# Tuning a minibinder against a rubrerythrin domain

The target is a rubrerythrin diiron-binding domain-containing protein from *Candidatus* Methanosuratincola.

Target sequence: MGILESAYSFLAFYEKKTAEVYEKILPSVKDGTARILISILAIDSRKHSEVFRQLSGKEVPETAPQADVGAVAAEAVKILNEAEGMIGKKPPLEILEGLVRYEKLMNEEYLVEIYSKALDLKQKNGIIKKVLNSIAEDEERHRDFLELALDLEKGNAKQ

Starting binder: SPERIRRLTQRLLERALAKYPEKAPVIERLLAQNEAYYADPDNAGKSSVGWIPYVGSTLLEAVD

Computed backbone of the complex, before any changes:
Amino acid sequence: MGILESAYSFLAFYEKKTAEVYEKILPSVKDGTARILISILAIDSRKHSEVFRQLSGKEVPETAPQADVGAVAAEAVKILNEAEGMIGKKPPLEILEGLVRYEKLMNEEYLVEIYSKALDLKQKNGIIKKVLNSIAEDEERHRDFLELALDLEKGNAKQ
Amino acid sequence: SPERIRRLTQRLLERALAKYPEKAPVIERLLAQNEAYYADPDNAGKSSVGWIPYVGSTLLEAVD
């Protein structure tokens, strides 16, 4: 089990936690189209978590792995924990606004990390490269969807 | 910040160049494109979520 498998374990945890936050906020989202968009985000985050779990060769940790993940990764986990703690206590619009801001900041560093991991593969595995690239491509769409969901929840759309 | 992401992307490409020196023409072109992208005022304030996958997927294809 190498350093690469440990990093996948953190990514599996991160994506699972992201999915859980979206799932928990879903019942309080009022706009029906916004709920569809957030459902897609939750499902895709669970898909990504499963991919990283299998690449890690380990079960998804229940708490953030303590490996050297850097300050940005620690901040991302802190933000997800804060968003989770606000569910049921703050309006969903406020929580979504926070998640939009962090998705913007974290997506860029997350994408560079994905490609860094793909570059580190010792033996070229074209299929795994395609899977990682597919995950990276999802993140651009996810940011767009989250921004649209926020706009819809603000009441810009009609029933 | 954009400067931070530029440096992270630069480091990725520099690591790739060290690992695959035989692919220097493609990788050096990506390095130049990355500098030009972040120096272009038309890209100021824009998210890099489209740019990074372009660079990353081009790199992975080149070193395949």

Every structure and outcome here comes from computation, and none rests on a binding measurement.

## 1. L60F

The first candidate changes L60, in the binder's third helix, where it rests against the target's Y115, A118 and K129. Compared with the starting design, our first reference, phenylalanine is computed to be strongly unfavorable.

No reliable bound arrangement emerges, so there are no new contacts to inspect. Both side chains are hydrophobic, which suggests a problem of shape: a rigid ring may not fit where leucine does. L60 stays.

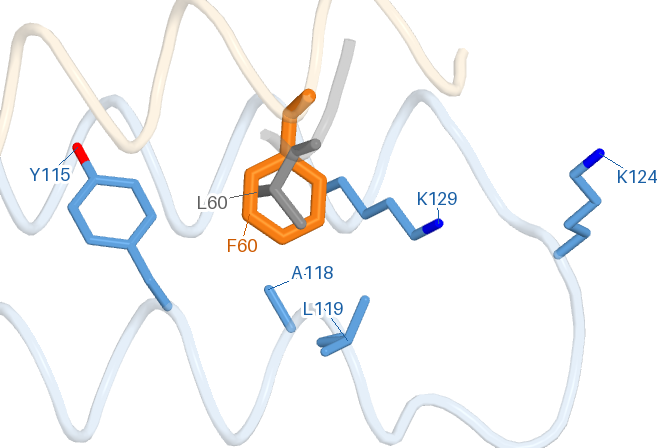
L60F beside target Y115, A118 and K129, with the old side chain in gray, the new one in orange and target residues in blue. Here and below, any dashes link polar atoms that lie close in one sampled model; some don't hold up in repeat predictions, and the text doesn't count them.

## 2. V49Q

Binder V49, at the start of helix 3, touches the target's L111 and E140. With glutamine there, the candidate scores below the reference.

Q49 reaches target R143 and hydrogen-bonds to it. Meanwhile the binder's first helix shifts its contacts: R4 and L8 pick up target E108, but R4 and I5 lose packing against E109, and L12 against L119. The longer side chain may nudge the whole binder, at a cost the new bond cannot repay. Valine remains.

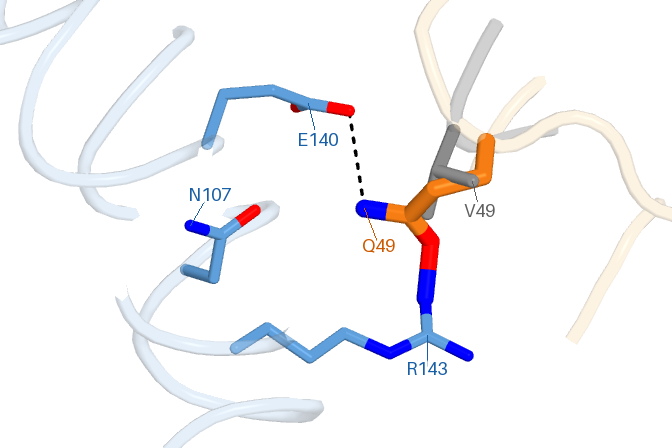
V49Q near target N107, E140 and R143, with the old binder superimposed on the new pose.

## 3. T9V/R15K

Both changes fall in helix 1. Binder T9 only grazes target V112, while R15 hydrogen-bonds to S116, leans on L119 and forms a salt bridge with D120. The pair is predicted to be helpful and becomes part of the reference.

V9 remains at the fringe. K15 does everything the arginine did and adds a hydrogen bond to the backbone of S116. Elsewhere, binder L59 settles against target L119, and I5 loses E109. Lysine may fit this polar spot more neatly, or valine may suit its greasy surroundings better than threonine; the two effects cannot be separated.

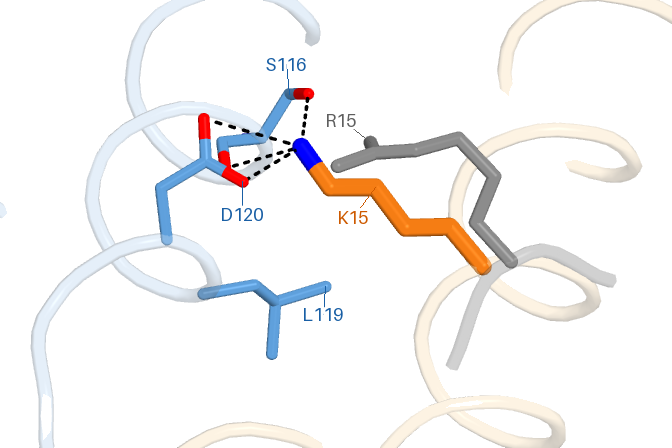
R15K with target S116, L119 and D120.

## 4. L59Y/V63E

Toward the end of helix 3, binder L59 lies against target L119, and V63 brushes L119, Q123 and K129. Changing both scores far below the reference.

The candidate cannot be placed on the target with any confidence. Tyrosine brings bulk and a hydroxyl to a hydrophobic contact, and glutamate brings a negative charge to the neighborhood of target D120. Either could be responsible, and neither is kept.

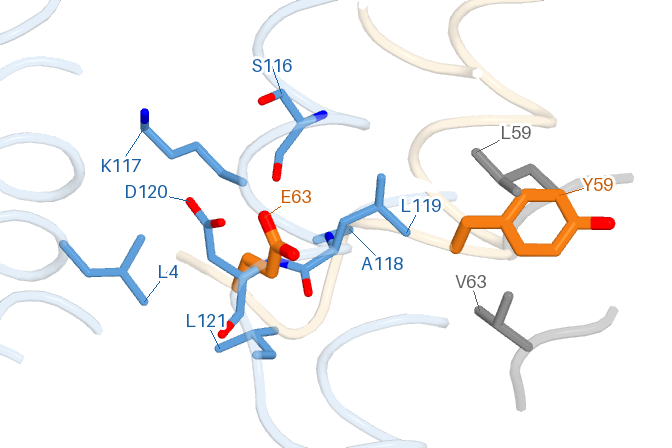
L59Y/V63E superimposed on the earlier design's pose, near the target stretch from S116 to L121.

## 5. R4H/I52H

Binder R4, early in helix 1, makes a salt bridge with target E109. I52, in helix 3, nestles among E108, L111, V112 and Y115. Two histidines in their place are predicted to be very harmful.

The model finds no convincing complex. Histidine is shorter than arginine and mostly uncharged at neutral pH, and its polar ring is a poor imitation of isoleucine. Both changes plausibly hurt, though this candidate cannot divide the blame. The reference stands.

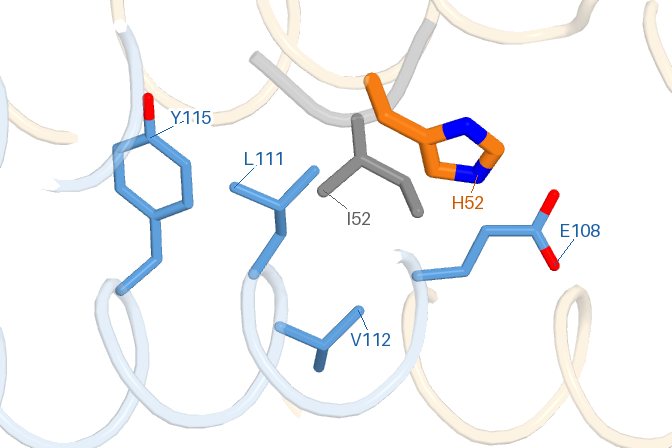
I52H superimposed on the earlier design's pose, among target E108, L111, V112 and Y115.

## 6. P53Y

In the reference, P53 of the binder's helix 3 contacts target L111. The tyrosine version is predicted to bind more tightly, and it takes over as the reference.

Y53 reaches another stretch of the target, lying against A136, E137 and E140. Binder I5 regains E109 and V49 picks up N107, although I52 gives up Y115. The ring probably helps by covering surface that proline cannot reach. Removing proline also restores a backbone NH, which may steady the helix.

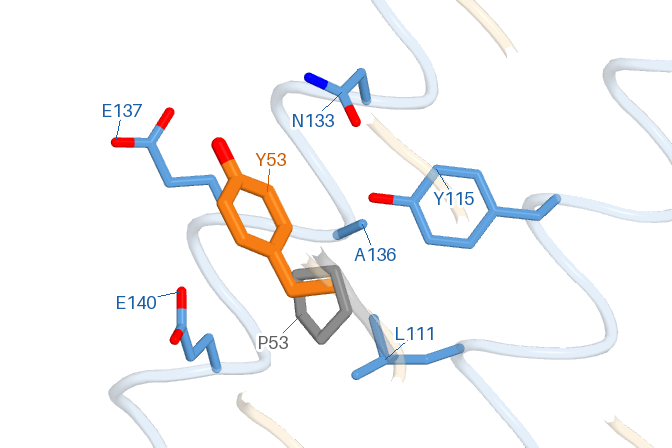
P53Y with target L111, Y115, A136, E137 and E140.

## 7. Y37W

Y37 sits in the binder's second helix and has no lasting contact with the target. Tryptophan here is predicted to be harmless, but no improvement.

W37 also stays clear of the target. Binder S48 trades packing for a hydrogen bond with target E108, and Y53 loses A136, with no evident net effect. Swapping aromatics away from the interface seems to matter little, and Y37 is retained.

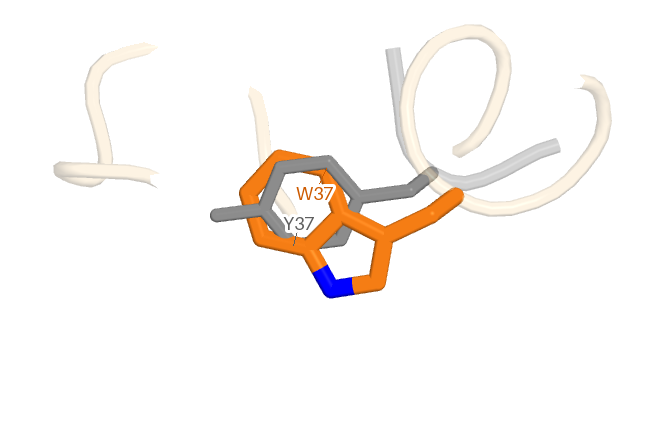
Y37W, with no target residue close enough to be drawn.

## 8. K19Q/S48A

Binder K19, at the end of helix 1, hydrogen-bonds to the backbone of target L119. S48, in the loop before helix 3, touches target E108 and hydrogen-bonds to it through its own backbone. This candidate scores about level with the reference.

Q19 only skims L119 and D120, while A48 preserves both interactions with E108, as makes sense for a bond that needs no side chain. The K19 bond looks dispensable, unless alanine is offsetting its loss. Neither change is carried forward.

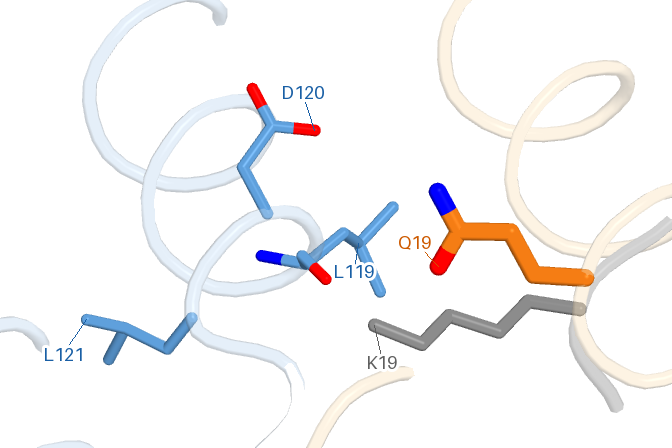
K19Q next to target L119, D120 and L121.

## 9. G56A

G56, in the middle of the binder's helix 3, makes only glancing contact with target Y115. Adding a methyl group is computed to be highly unfavorable.

No dependable pose is found. Alanine usually stabilizes a helix relative to glycine, so crowding is the likelier explanation: glycine may be what lets this helix lie so close to Y115. A residue with little contact can still matter for the space it leaves, and G56 stays.

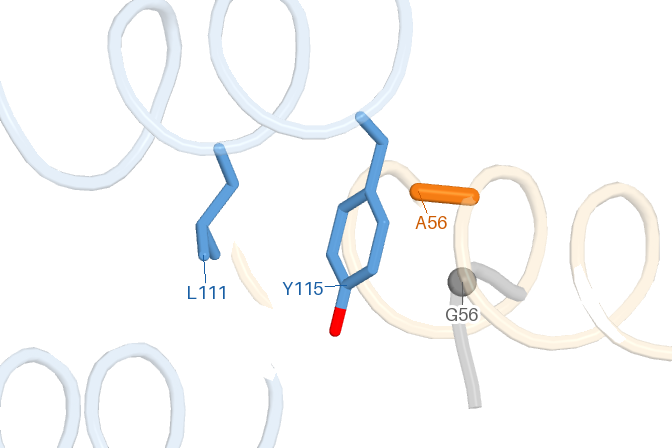
G56A facing target L111 and Y115.

## 10. I52N

Binder I52 now sits against target E108, L111 and V112. With asparagine, the design is predicted to bind much more weakly, so isoleucine is kept.

N52 hydrogen-bonds to the backbone of E108 and still touches V112, but it no longer covers L111. Binder L12 replaces L8 against V112. A hydrogen bond appears to be poor compensation for putting a polar amide on a hydrophobic patch, a reading that also fits the earlier candidate containing I52H.

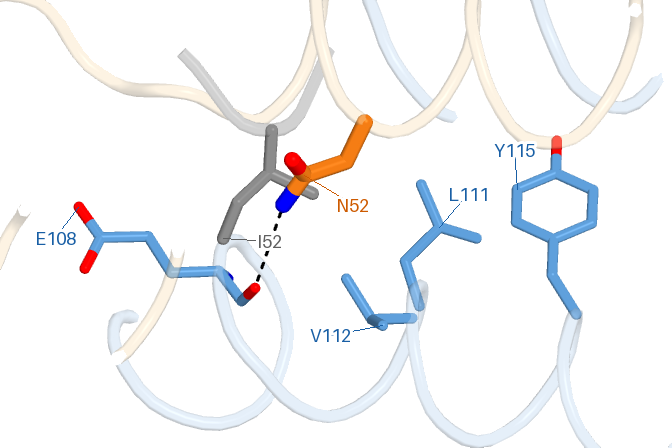
I52N among target E108, L111, V112 and Y115.

## 11. L12Q

From the middle of helix 1, binder L12 contacts target Y115, S116 and L119. Glutamine drops the candidate far below the reference.

The prediction yields no trustworthy complex. Glutamine is close to leucine in size, so polarity is the probable culprit: burying an amide between a tyrosine ring and a leucine means shedding water for little in return. L12 remains.

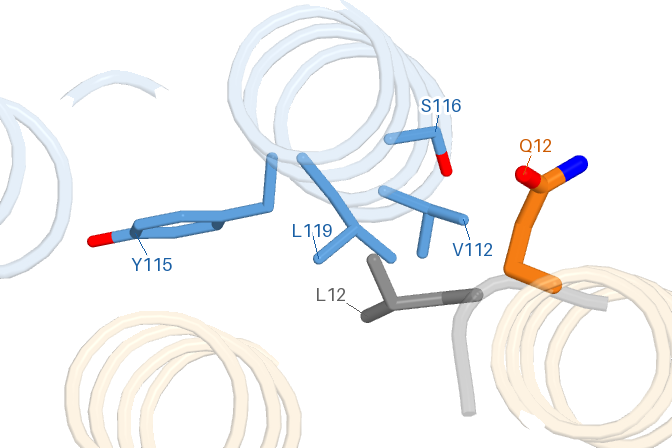
L12Q with target V112, Y115, S116 and L119.

## 12. V49A

At this stage, binder V49 touches target N107, E108 and E140. Trimming it to alanine is computed to be favorable, and this candidate is the new reference.

A49 makes only light contact with N107, E108, L111 and E140. Its neighbor S48 exchanges packing against E108 for an additional hydrogen bond, and I5 loses E109. Since the longer glutamine scored lower here, a small side chain may let the start of helix 3 seat more comfortably.

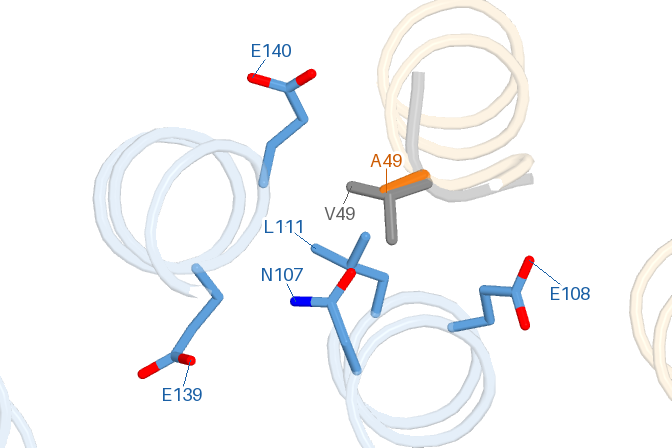
V49A near target N107, E108, L111 and E140.

## 13. S48E

Binder S48 now hydrogen-bonds to target E108 through both backbone and side chain. Glutamate in this loop position is predicted to do substantial harm.

E48 still touches E108, but the hydrogen bonds are gone, as is the one from binder S47 to target R143. New contacts from K19 to L119 and D120, including a salt bridge, do not make up the difference. Repulsion between the two glutamates probably disturbs the loop, given that neutral alanine kept the backbone bond. Serine stays.

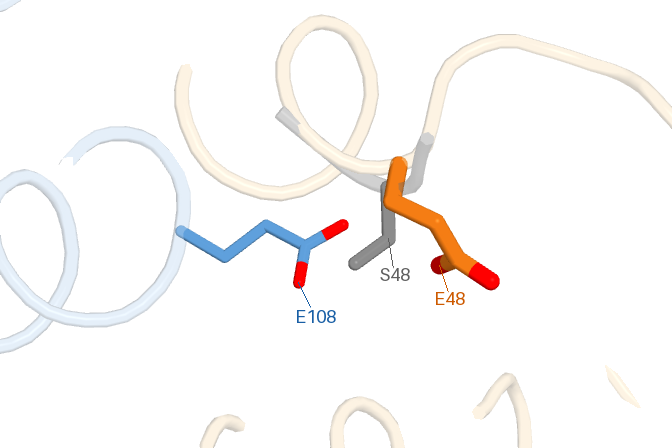
S48E beside target E108.

## 14. L59F

This candidate changes only binder L59, which rests on target L119. The score is essentially unchanged.

F59 keeps that contact, while binder Y20 gains L119 and L60 gains N133. There seems to be room for a ring, so the trouble with L59Y/V63E more likely came from the hydroxyl or the glutamate than from bulk alone. The reference keeps leucine.

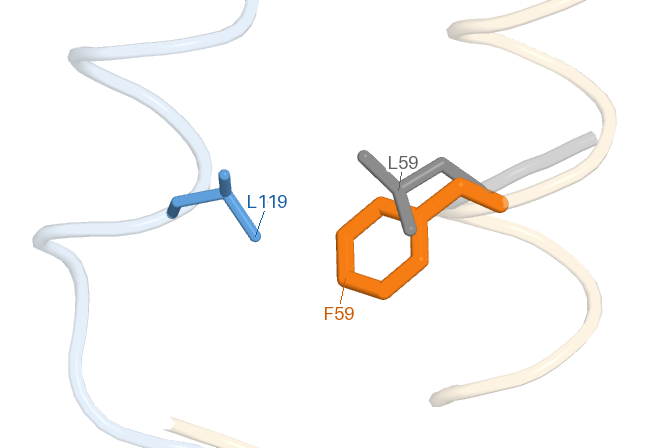
L59F against target L119.

## 15. S47N/S48Q

In the binder's loop, S47 touches and hydrogen-bonds to target R143, and S48 holds E108. Replacing both with amides is computed to be roughly neutral, and the serines are retained.

N47 stays against R143 without the hydrogen bond. Q48 keeps the backbone bond to E108 and lies alongside it. Binder K19 and I52 add packing with L119 and Y115, respectively. Glutamine is nearly the shape of glutamate, which supports charge as the problem with S48E.

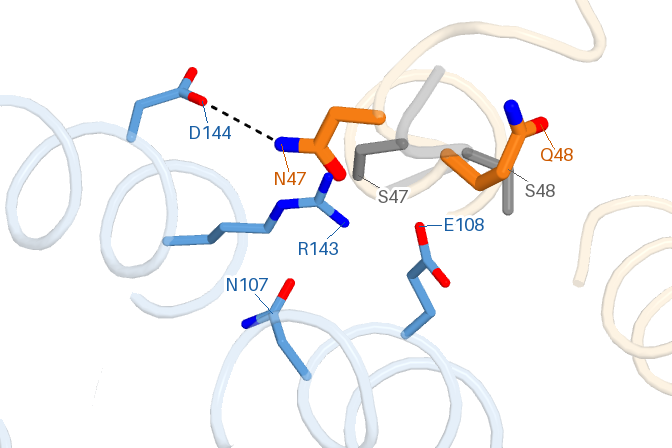
S47N/S48Q with target N107, E108, R143 and D144.

## 16. I5L

Binder I5, near the start of helix 1, sits against target E108. Its isomer leucine is predicted to bind more weakly and is not adopted.

L5 still touches E108, and binder R4 gains packing with E109, but S48 loses its side-chain hydrogen bond to E108. Leucine's different branching may disturb that glutamate, though the contacts offer only a thin explanation.

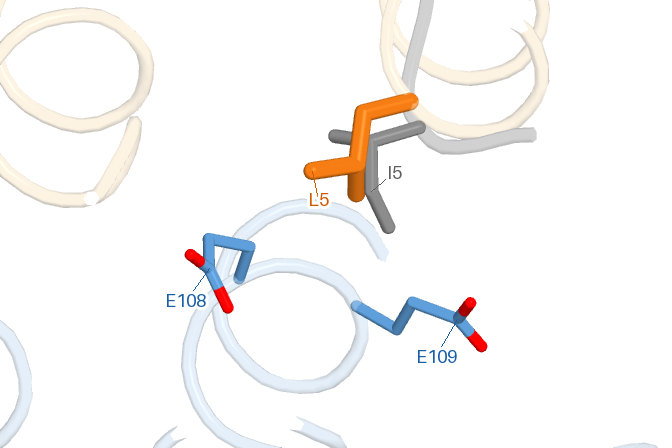
I5L near target E108 and E109.

## What the target wants

The best design overall is candidate 12, which carries T9V/R15K/P53Y/V49A. It scores far above the starting binder, and its interface is predicted with confidence.

Final binder: SPERIRRLVQRLLEKALAKYPEKAPVIERLLAQNEAYYADPDNAGKSSAGWIYYVGSTLLEAVD

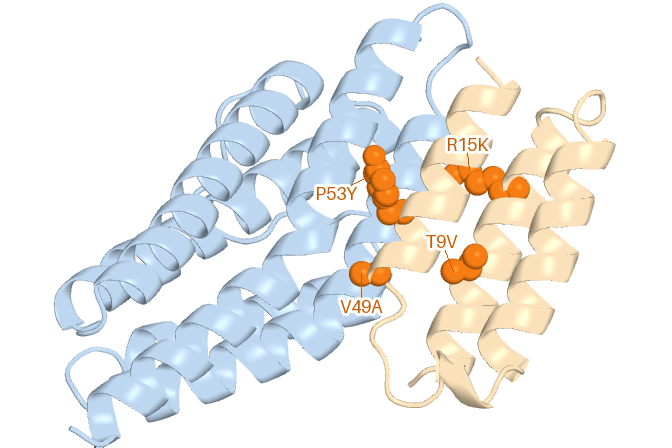
The final complex, with the target in pale blue, the binder in pale orange and the side chains that differ from the start as orange spheres.

The predictions favor a hydrophobic center over the target's L111, V112, Y115, A118 and L119. On the binder, that means leucine at 12 and 60 and isoleucine at 52, supported by L8, A16 and either leucine or phenylalanine at 59. Fit matters too: the models prefer glycine at 56, alanine at 49 and isoleucine at 5, while tyrosine at 53 extends the interface to target A136 and E137.

Around that center, the favored design answers the target's acids with positive charge: binder R4 pairs with E109, and K15, adopted together with V9, pairs with D120. Position 48 appears to need a neutral residue whose backbone can bond to target E108. The hydrogen bonds from binder K19 and S47 look more negotiable.

The predictions argue against polar side chains at binder positions 12 and 52, added bulk at 49, 56 or 60, and a negative charge at 48. Here, a new hydrogen bond is not expected to make up for disrupted hydrophobic packing.